# Reading a nanobody interface on Rrp42

The target is exosome complex component Rrp42 from an unclassified Candidatus Micrarchaeota organism: MISMVLILDKIKAEEVKALAAKGERLDGRGFKDYRDIKVDVRPLQNPEGSAMAHFGDTKVLVGVKVDLVKPFADRPTDGVISVNCEFTPLAHPAFEPGPPKEESIELARVVDRAIRSAEVLPLAKLGENPTEDGRVLGVYVDVYPLDHNGNLTDAASLAAMCALKNTIVPKIEGDLLIRGEDGGKLPLQRQATTCSFEVVSGNIFVDATDIEEIASYGRVSIGVTDDGFLCAGQKSGAAGISRDKLLELADLALENRKFLFSKI

The starting binder is a 119-residue nanobody: QVQLVESGGGLVQPGGSLRLSCAASGFTDDFPFYYWVRQAPGKGPEWLSHMFAEVDYIKYTDSVKGRFTISRDNAKNTLYLQMNSLKPDDTAVYYCVARLFLLGHQYYWGQGTQVTVSS

The site spans target strands bearing Leu61, Lys65, Glu86 and Asp142 to Asp147, plus loops around Leu44 and Pro89. Numbering is sequential along each chain, with no antibody scheme. All structures and binding outcomes here are computed, and none is measured. Each variant is compared with the parent, the best design so far.

## 1. Asp29→Tyr

What does this CDR1 replacement do to binding? Nothing notable is predicted, so the parent stays. Asp29 only grazes target Asn46, whereas tyrosine hydrogen-bonds to target Lys65 and Arg179. New contacts need not bring a gain.

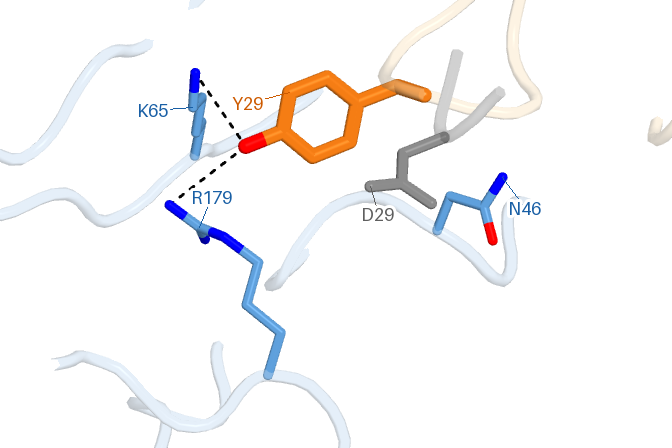
Asp29→Tyr near target Asn46, Lys65 and Arg179, with the old side chain gray, the new orange and target residues blue. Each close-up shows one of several predicted models, with close polar atoms joined by dashes; the text follows the consensus of the predictions, so the two can differ.

## 2. Tyr35→Phe and Arg99→Thr

Does this variant gain or lose affinity? It is predicted to lose heavily and is dropped. In the parent, CDR1's Tyr35 rests on target Pro89, while CDR3's Arg99 forms a salt bridge with target Glu86 and hydrogen-bonds to Tyr144. The variant has no reliable pose. Losing the charge is a plausible cause, though either replacement could contribute.

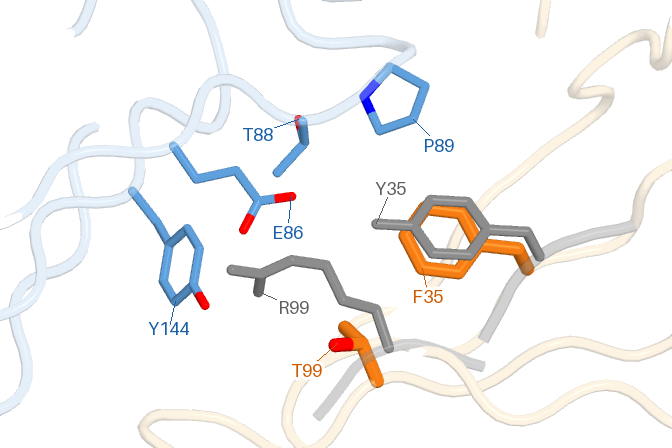
Tyr35→Phe and Arg99→Thr beside target Glu86, Pro89 and Tyr144.

## 3. Tyr35→Asn and Gly104→Arg

Gain, loss or neutral? A predicted gain, making this the parent. Yet Asn35 gives up the packing on target Pro89, and CDR3 position 104 makes no lasting contact before or after. Binder Leu103 gains contact with target Lys65, while binder His50 loses its hydrogen bond to Pro89. These contacts do not explain the improvement.

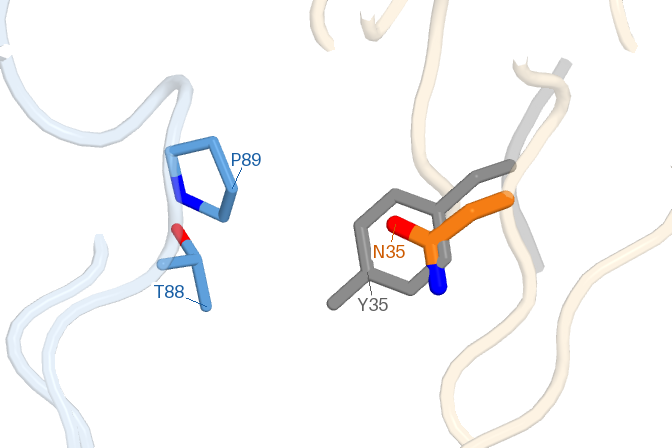
Tyr35→Asn beside target Thr88 and Pro89.

## 4. Glu54→Trp and His105→Ser

Would this variant outcompete the parent? No, it is predicted to lose by far and is discarded. CDR2's Glu54 lies against target Leu44 and hydrogen-bonds to Gln45's backbone; CDR3's His105 touches target Asn84. No dependable pose remains. Tryptophan may be too bulky, or serine too small.

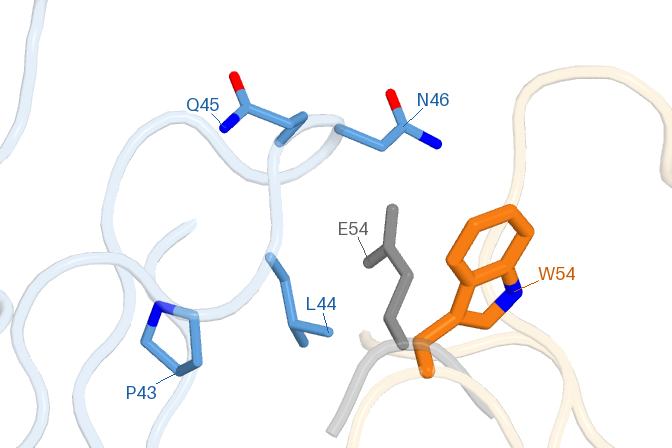
Glu54→Trp near target Leu44 and Gln45.

## 5. Tyr57→Lys and Tyr107→Leu

What happens to the interaction? It loosens in the model, so the parent stays. CDR2's Tyr57 packs against target Leu146 and hydrogen-bonds to its backbone, and CDR3's Tyr107 engages target Glu86's side chain similarly. Neither replacement keeps steady contact, suggesting that a ring tipped with a hydroxyl helps at one or both positions.

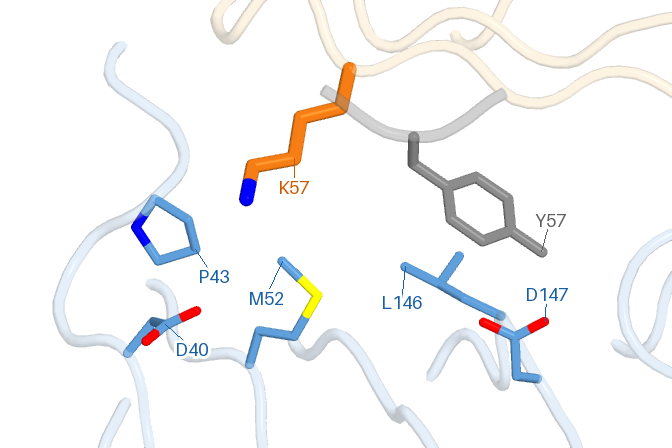
Tyr57→Lys near target Leu146 and Asp147.

## 6. Asp30→Glu and Leu103→Asp

Does the binder now attach better? No, less well by prediction, and both are dropped. CDR1 position 30 skims target Asn46 either way. In CDR3, Asp103 loses leucine's contact with target Lys65. Binder Arg104 reaches target Ser82 and Asn84, but binder Leu102 loses its backbone hydrogen bond to target Asp142.

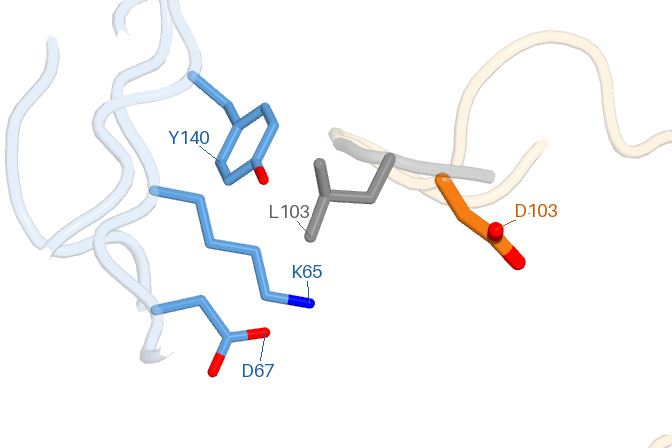
Leu103→Asp near target Lys65, Asp67 and Tyr140.

## 7. Glu54→Gln

What does this do to binding? Predicted binding holds steady, and the parent remains. Glutamine still lies against target Leu44 but loses the hydrogen bond to Gln45. Both that bond and the negative charge appear dispensable.

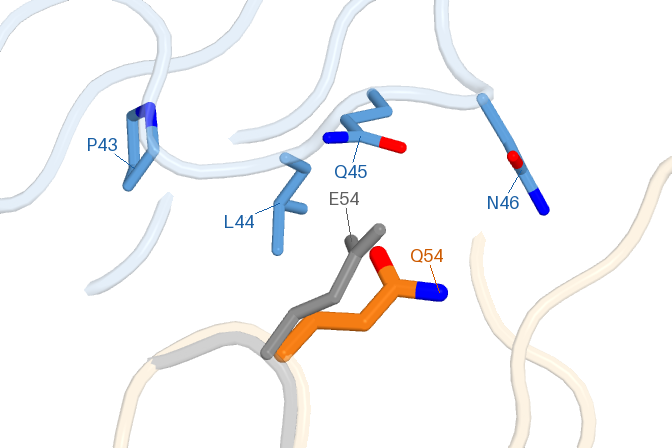
Glu54→Gln near target Leu44 and Gln45.

## 8. Arg99→Met and Arg104→Thr

Is affinity gained or lost? A large loss is predicted, with no trustworthy pose, so the parent stays. Methionine is long but cannot reproduce Arg99's salt bridge to target Glu86. Arg104 has no steady contact in the parent, which points toward position 99 without isolating it.

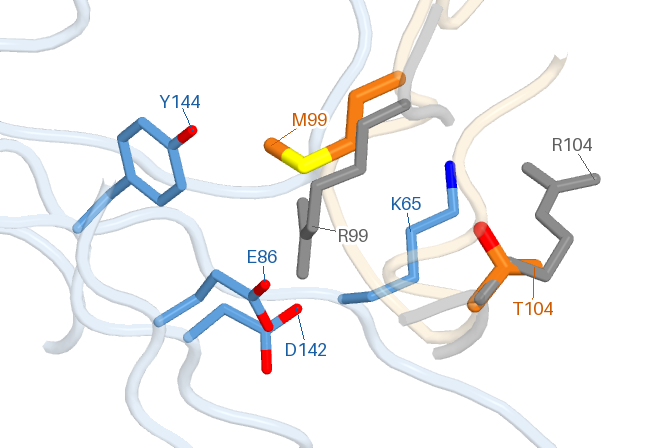
Arg99→Met and Arg104→Thr near target Glu86, Asp142 and Tyr144.

## 9. Tyr107→Leu

Is this alone a gain, a loss or neutral? A predicted loss, so tyrosine stays. Its packing and hydrogen bond with target Glu86 disappear, presumably because leucine is shorter and lacks a hydroxyl. This replacement could account for variant 5's loss, leaving Tyr57's importance unsettled.

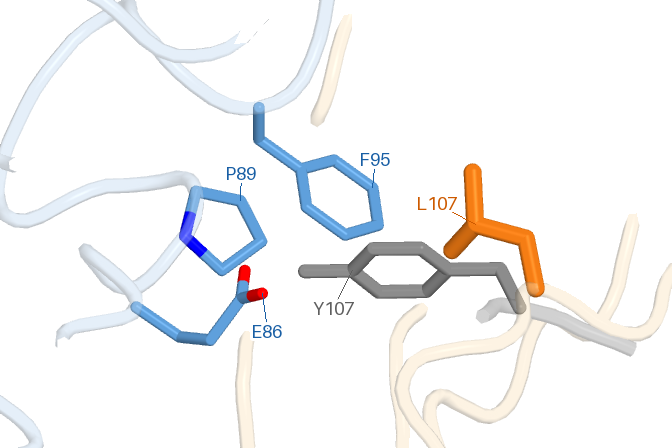
Tyr107→Leu near target Glu86, Pro89 and Phe95.

## 10. Asp30→Thr and Leu103→Glu

Would this variant outcompete the parent? The model suggests so, and it becomes the parent. Thr30 loses a faint contact with target Asn46, and Glu103 leaves target Lys65, just brushing Tyr144. Binder Arg104 now hydrogen-bonds to target Ser82 and touches Asn84. Variant 6 gains those same contacts yet fares worse, so they cannot be the whole explanation.

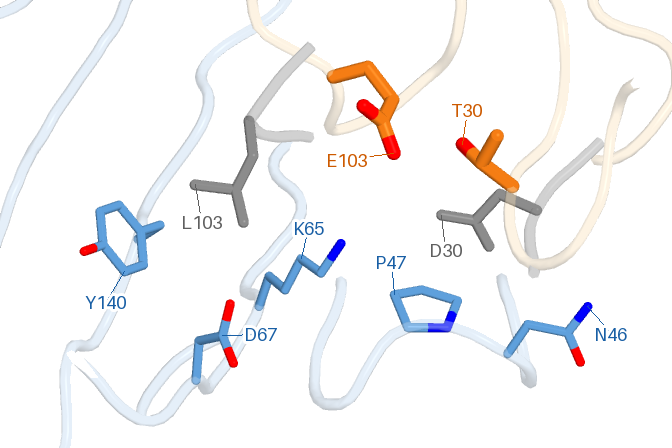
Asp30→Thr and Leu103→Glu near target Asn46, Lys65 and Tyr140.

## 11. Leu102→Phe and Arg104→Trp

What do these CDR3 replacements do to the interaction? They are predicted to loosen it and are dropped. Phenylalanine covers more target surface than leucine, but its backbone hydrogen bond moves from target Tyr144 to Asp142. Tryptophan keeps contact with target Asn84 while losing the parent's hydrogen bonds to Ser82 and Val141 and salt bridge to Asp142. Extra bulk seemingly cannot replace these polar interactions.

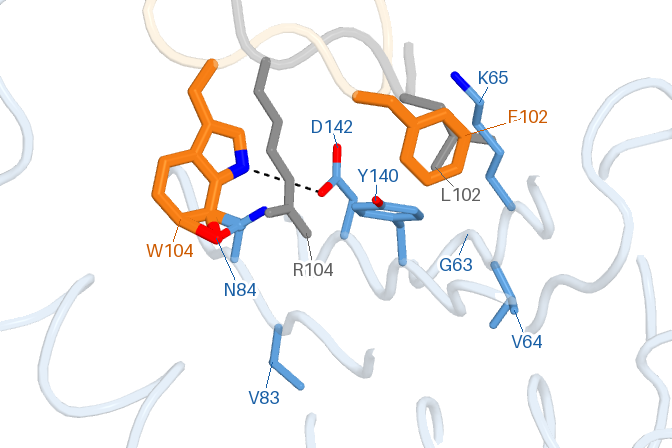
Leu102→Phe and Arg104→Trp near target Gly63, Lys65, Asn84 and Asp142.

## 12. His50→Thr and Leu102→His

Does this variant attach better? No, the prediction is weaker, and the parent stays. In CDR2, the smaller threonine only grazes target Thr88 and Pro89, where histidine packs. His102 touches target Tyr140, abandoning leucine's seat on Pro47, Gly63 and Asp142 and its backbone bond to Tyr144. Either loss could matter.

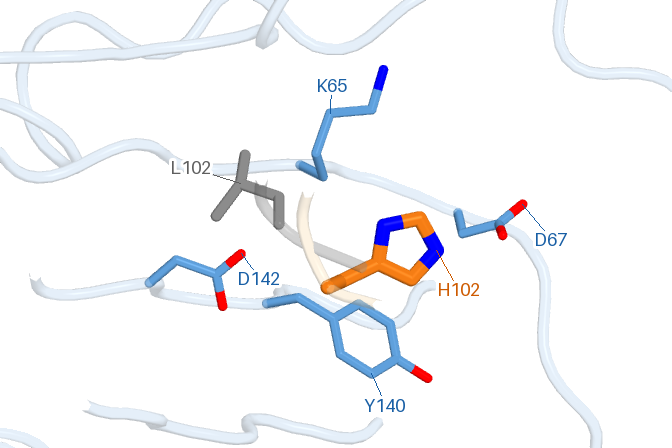
Leu102→His near target Lys65, Tyr140 and Asp142, with the old binder laid onto the new pose.

## 13. Phe33→Leu

What does this CDR1 replacement do to binding? It sharply weakens predicted binding and is discarded. Phenylalanine lies against target Thr88 and Tyr144; leucine keeps only Thr88, and contacts shift in all three CDR loops. The aromatic ring probably helps seat the whole binder.

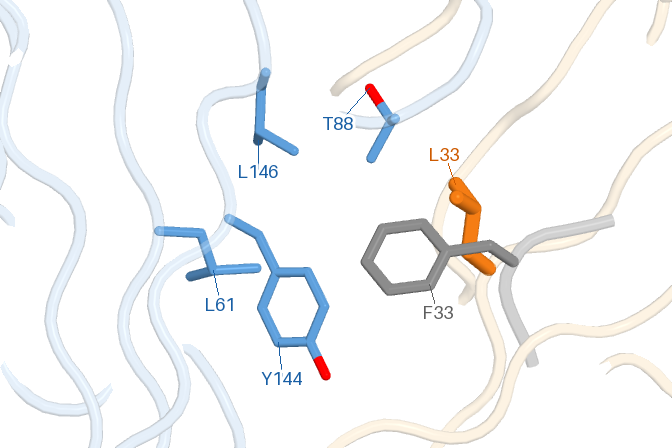
Phe33→Leu among target Leu61, Thr88, Tyr144 and Leu146.

## 14. Arg99→Lys

Does affinity rise or fall? It is predicted to rise, giving a new parent. Lysine keeps the salt bridge with target Glu86, and binder His105 gains a backbone hydrogen bond to that residue. Given the threonine and methionine variants, positive charge seems to be what matters, with the slimmer lysine perhaps fitting better.

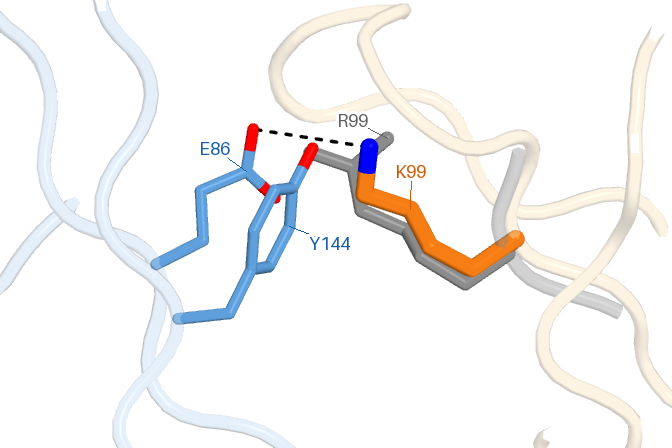
Arg99→Lys beside target Glu86 and Tyr144.

## 15. Leu102→Asn and Arg104→Thr

Gain, loss or neutral? A large predicted loss, so the parent stays. Asn102 leaves target Pro47 and Gly63 for Lys65, and its backbone bond moves from Tyr144 to Asp142. Thr104 scarcely reaches target Asn84, losing arginine's bonds to Ser82, Val141 and Asp142. Short polar side chains apparently suit one or both positions poorly.

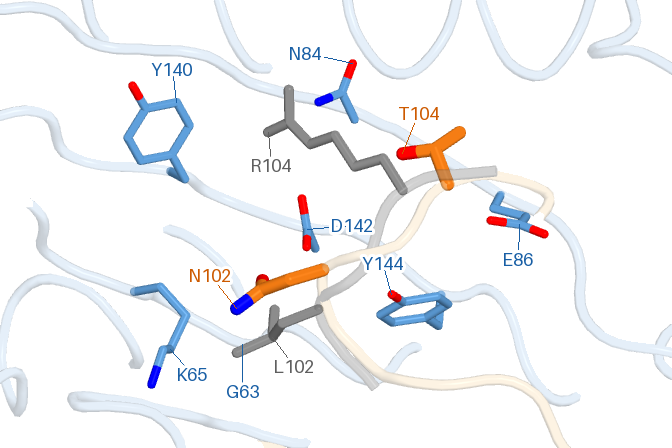
Leu102→Asn and Arg104→Thr near target Gly63, Lys65, Asn84 and Asp142.

## 16. Tyr34→Leu and Asn35→Tyr

Would this CDR1 variant outcompete the parent? Yes, according to the prediction, and both replacements are kept. Position 34 has no steady contact either way. Restored Tyr35 rests on target Pro89, which asparagine only brushes, and binder His50 regains its hydrogen bond there. Aromatic packing on proline may help, so variant 3 may have improved despite losing it, but neither pair isolates position 35.

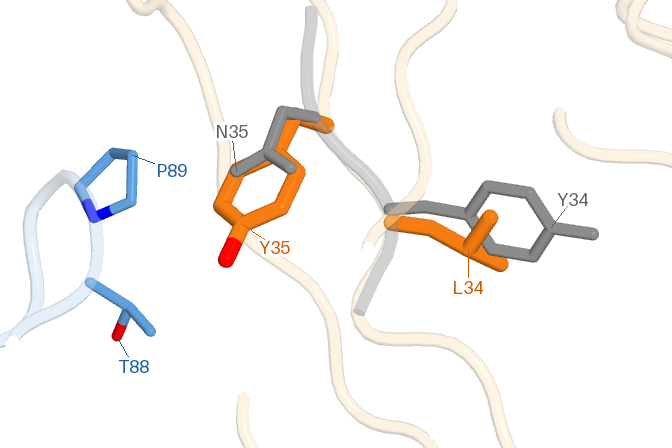
Tyr34→Leu and Asn35→Tyr near target Thr88 and Pro89.

## What this target wants

Variant 16 is the best design, predicted to bind far better than the start, with a confidently modelled interface. It carries Asp30→Thr, Tyr34→Leu, Arg99→Lys, Leu103→Glu and Gly104→Arg: QVQLVESGGGLVQPGGSLRLSCAASGFTDTFPFLYWVRQAPGKGPEWLSHMFAEVDYIKYTDSVKGRFTISRDNAKNTLYLQMNSLKPDDTAVYYCVAKLFLERHQYYWGQGTQVTVSS

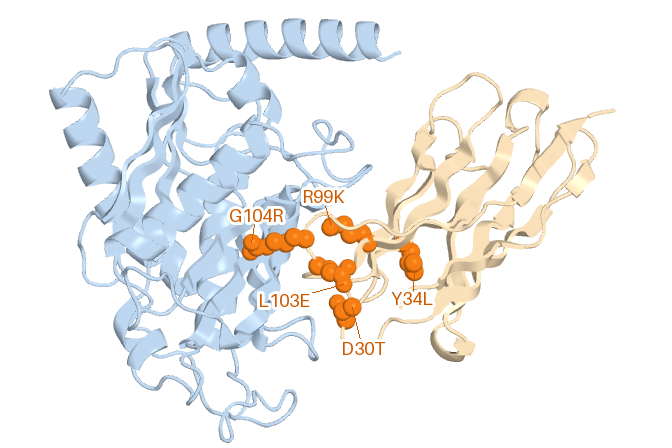
The whole final complex, with the target pale blue, the binder pale orange and side chains that differ from the start as orange spheres.

The predictions favor positive charges facing the target's acidic residues: lysine at binder position 99 for Glu86 and, less directly tested, arginine at 104 for Asp142 and Ser82. They also favor phenylalanine at 33 against target Tyr144 and tyrosine at 107, which ends up beside target Pro89.

Binder Tyr35, Trp47 and His50 surround that proline, while binder Phe31, Phe52 and Phe101 cover target Leu44. Binder Tyr57 and Lys59 meet target Leu146 and Asp147. These contacts appear in the final model, but none is tested alone. Leucine looks best at binder position 102, although its alternatives all come paired with other replacements.

Binder positions 29 and 54 tolerate tyrosine and glutamine respectively, without predicted benefit. The predictions argue against removing the charge at 99 or 104, trading the rings at 33 or 107 for leucine, or choosing a replacement simply because it touches more of the target.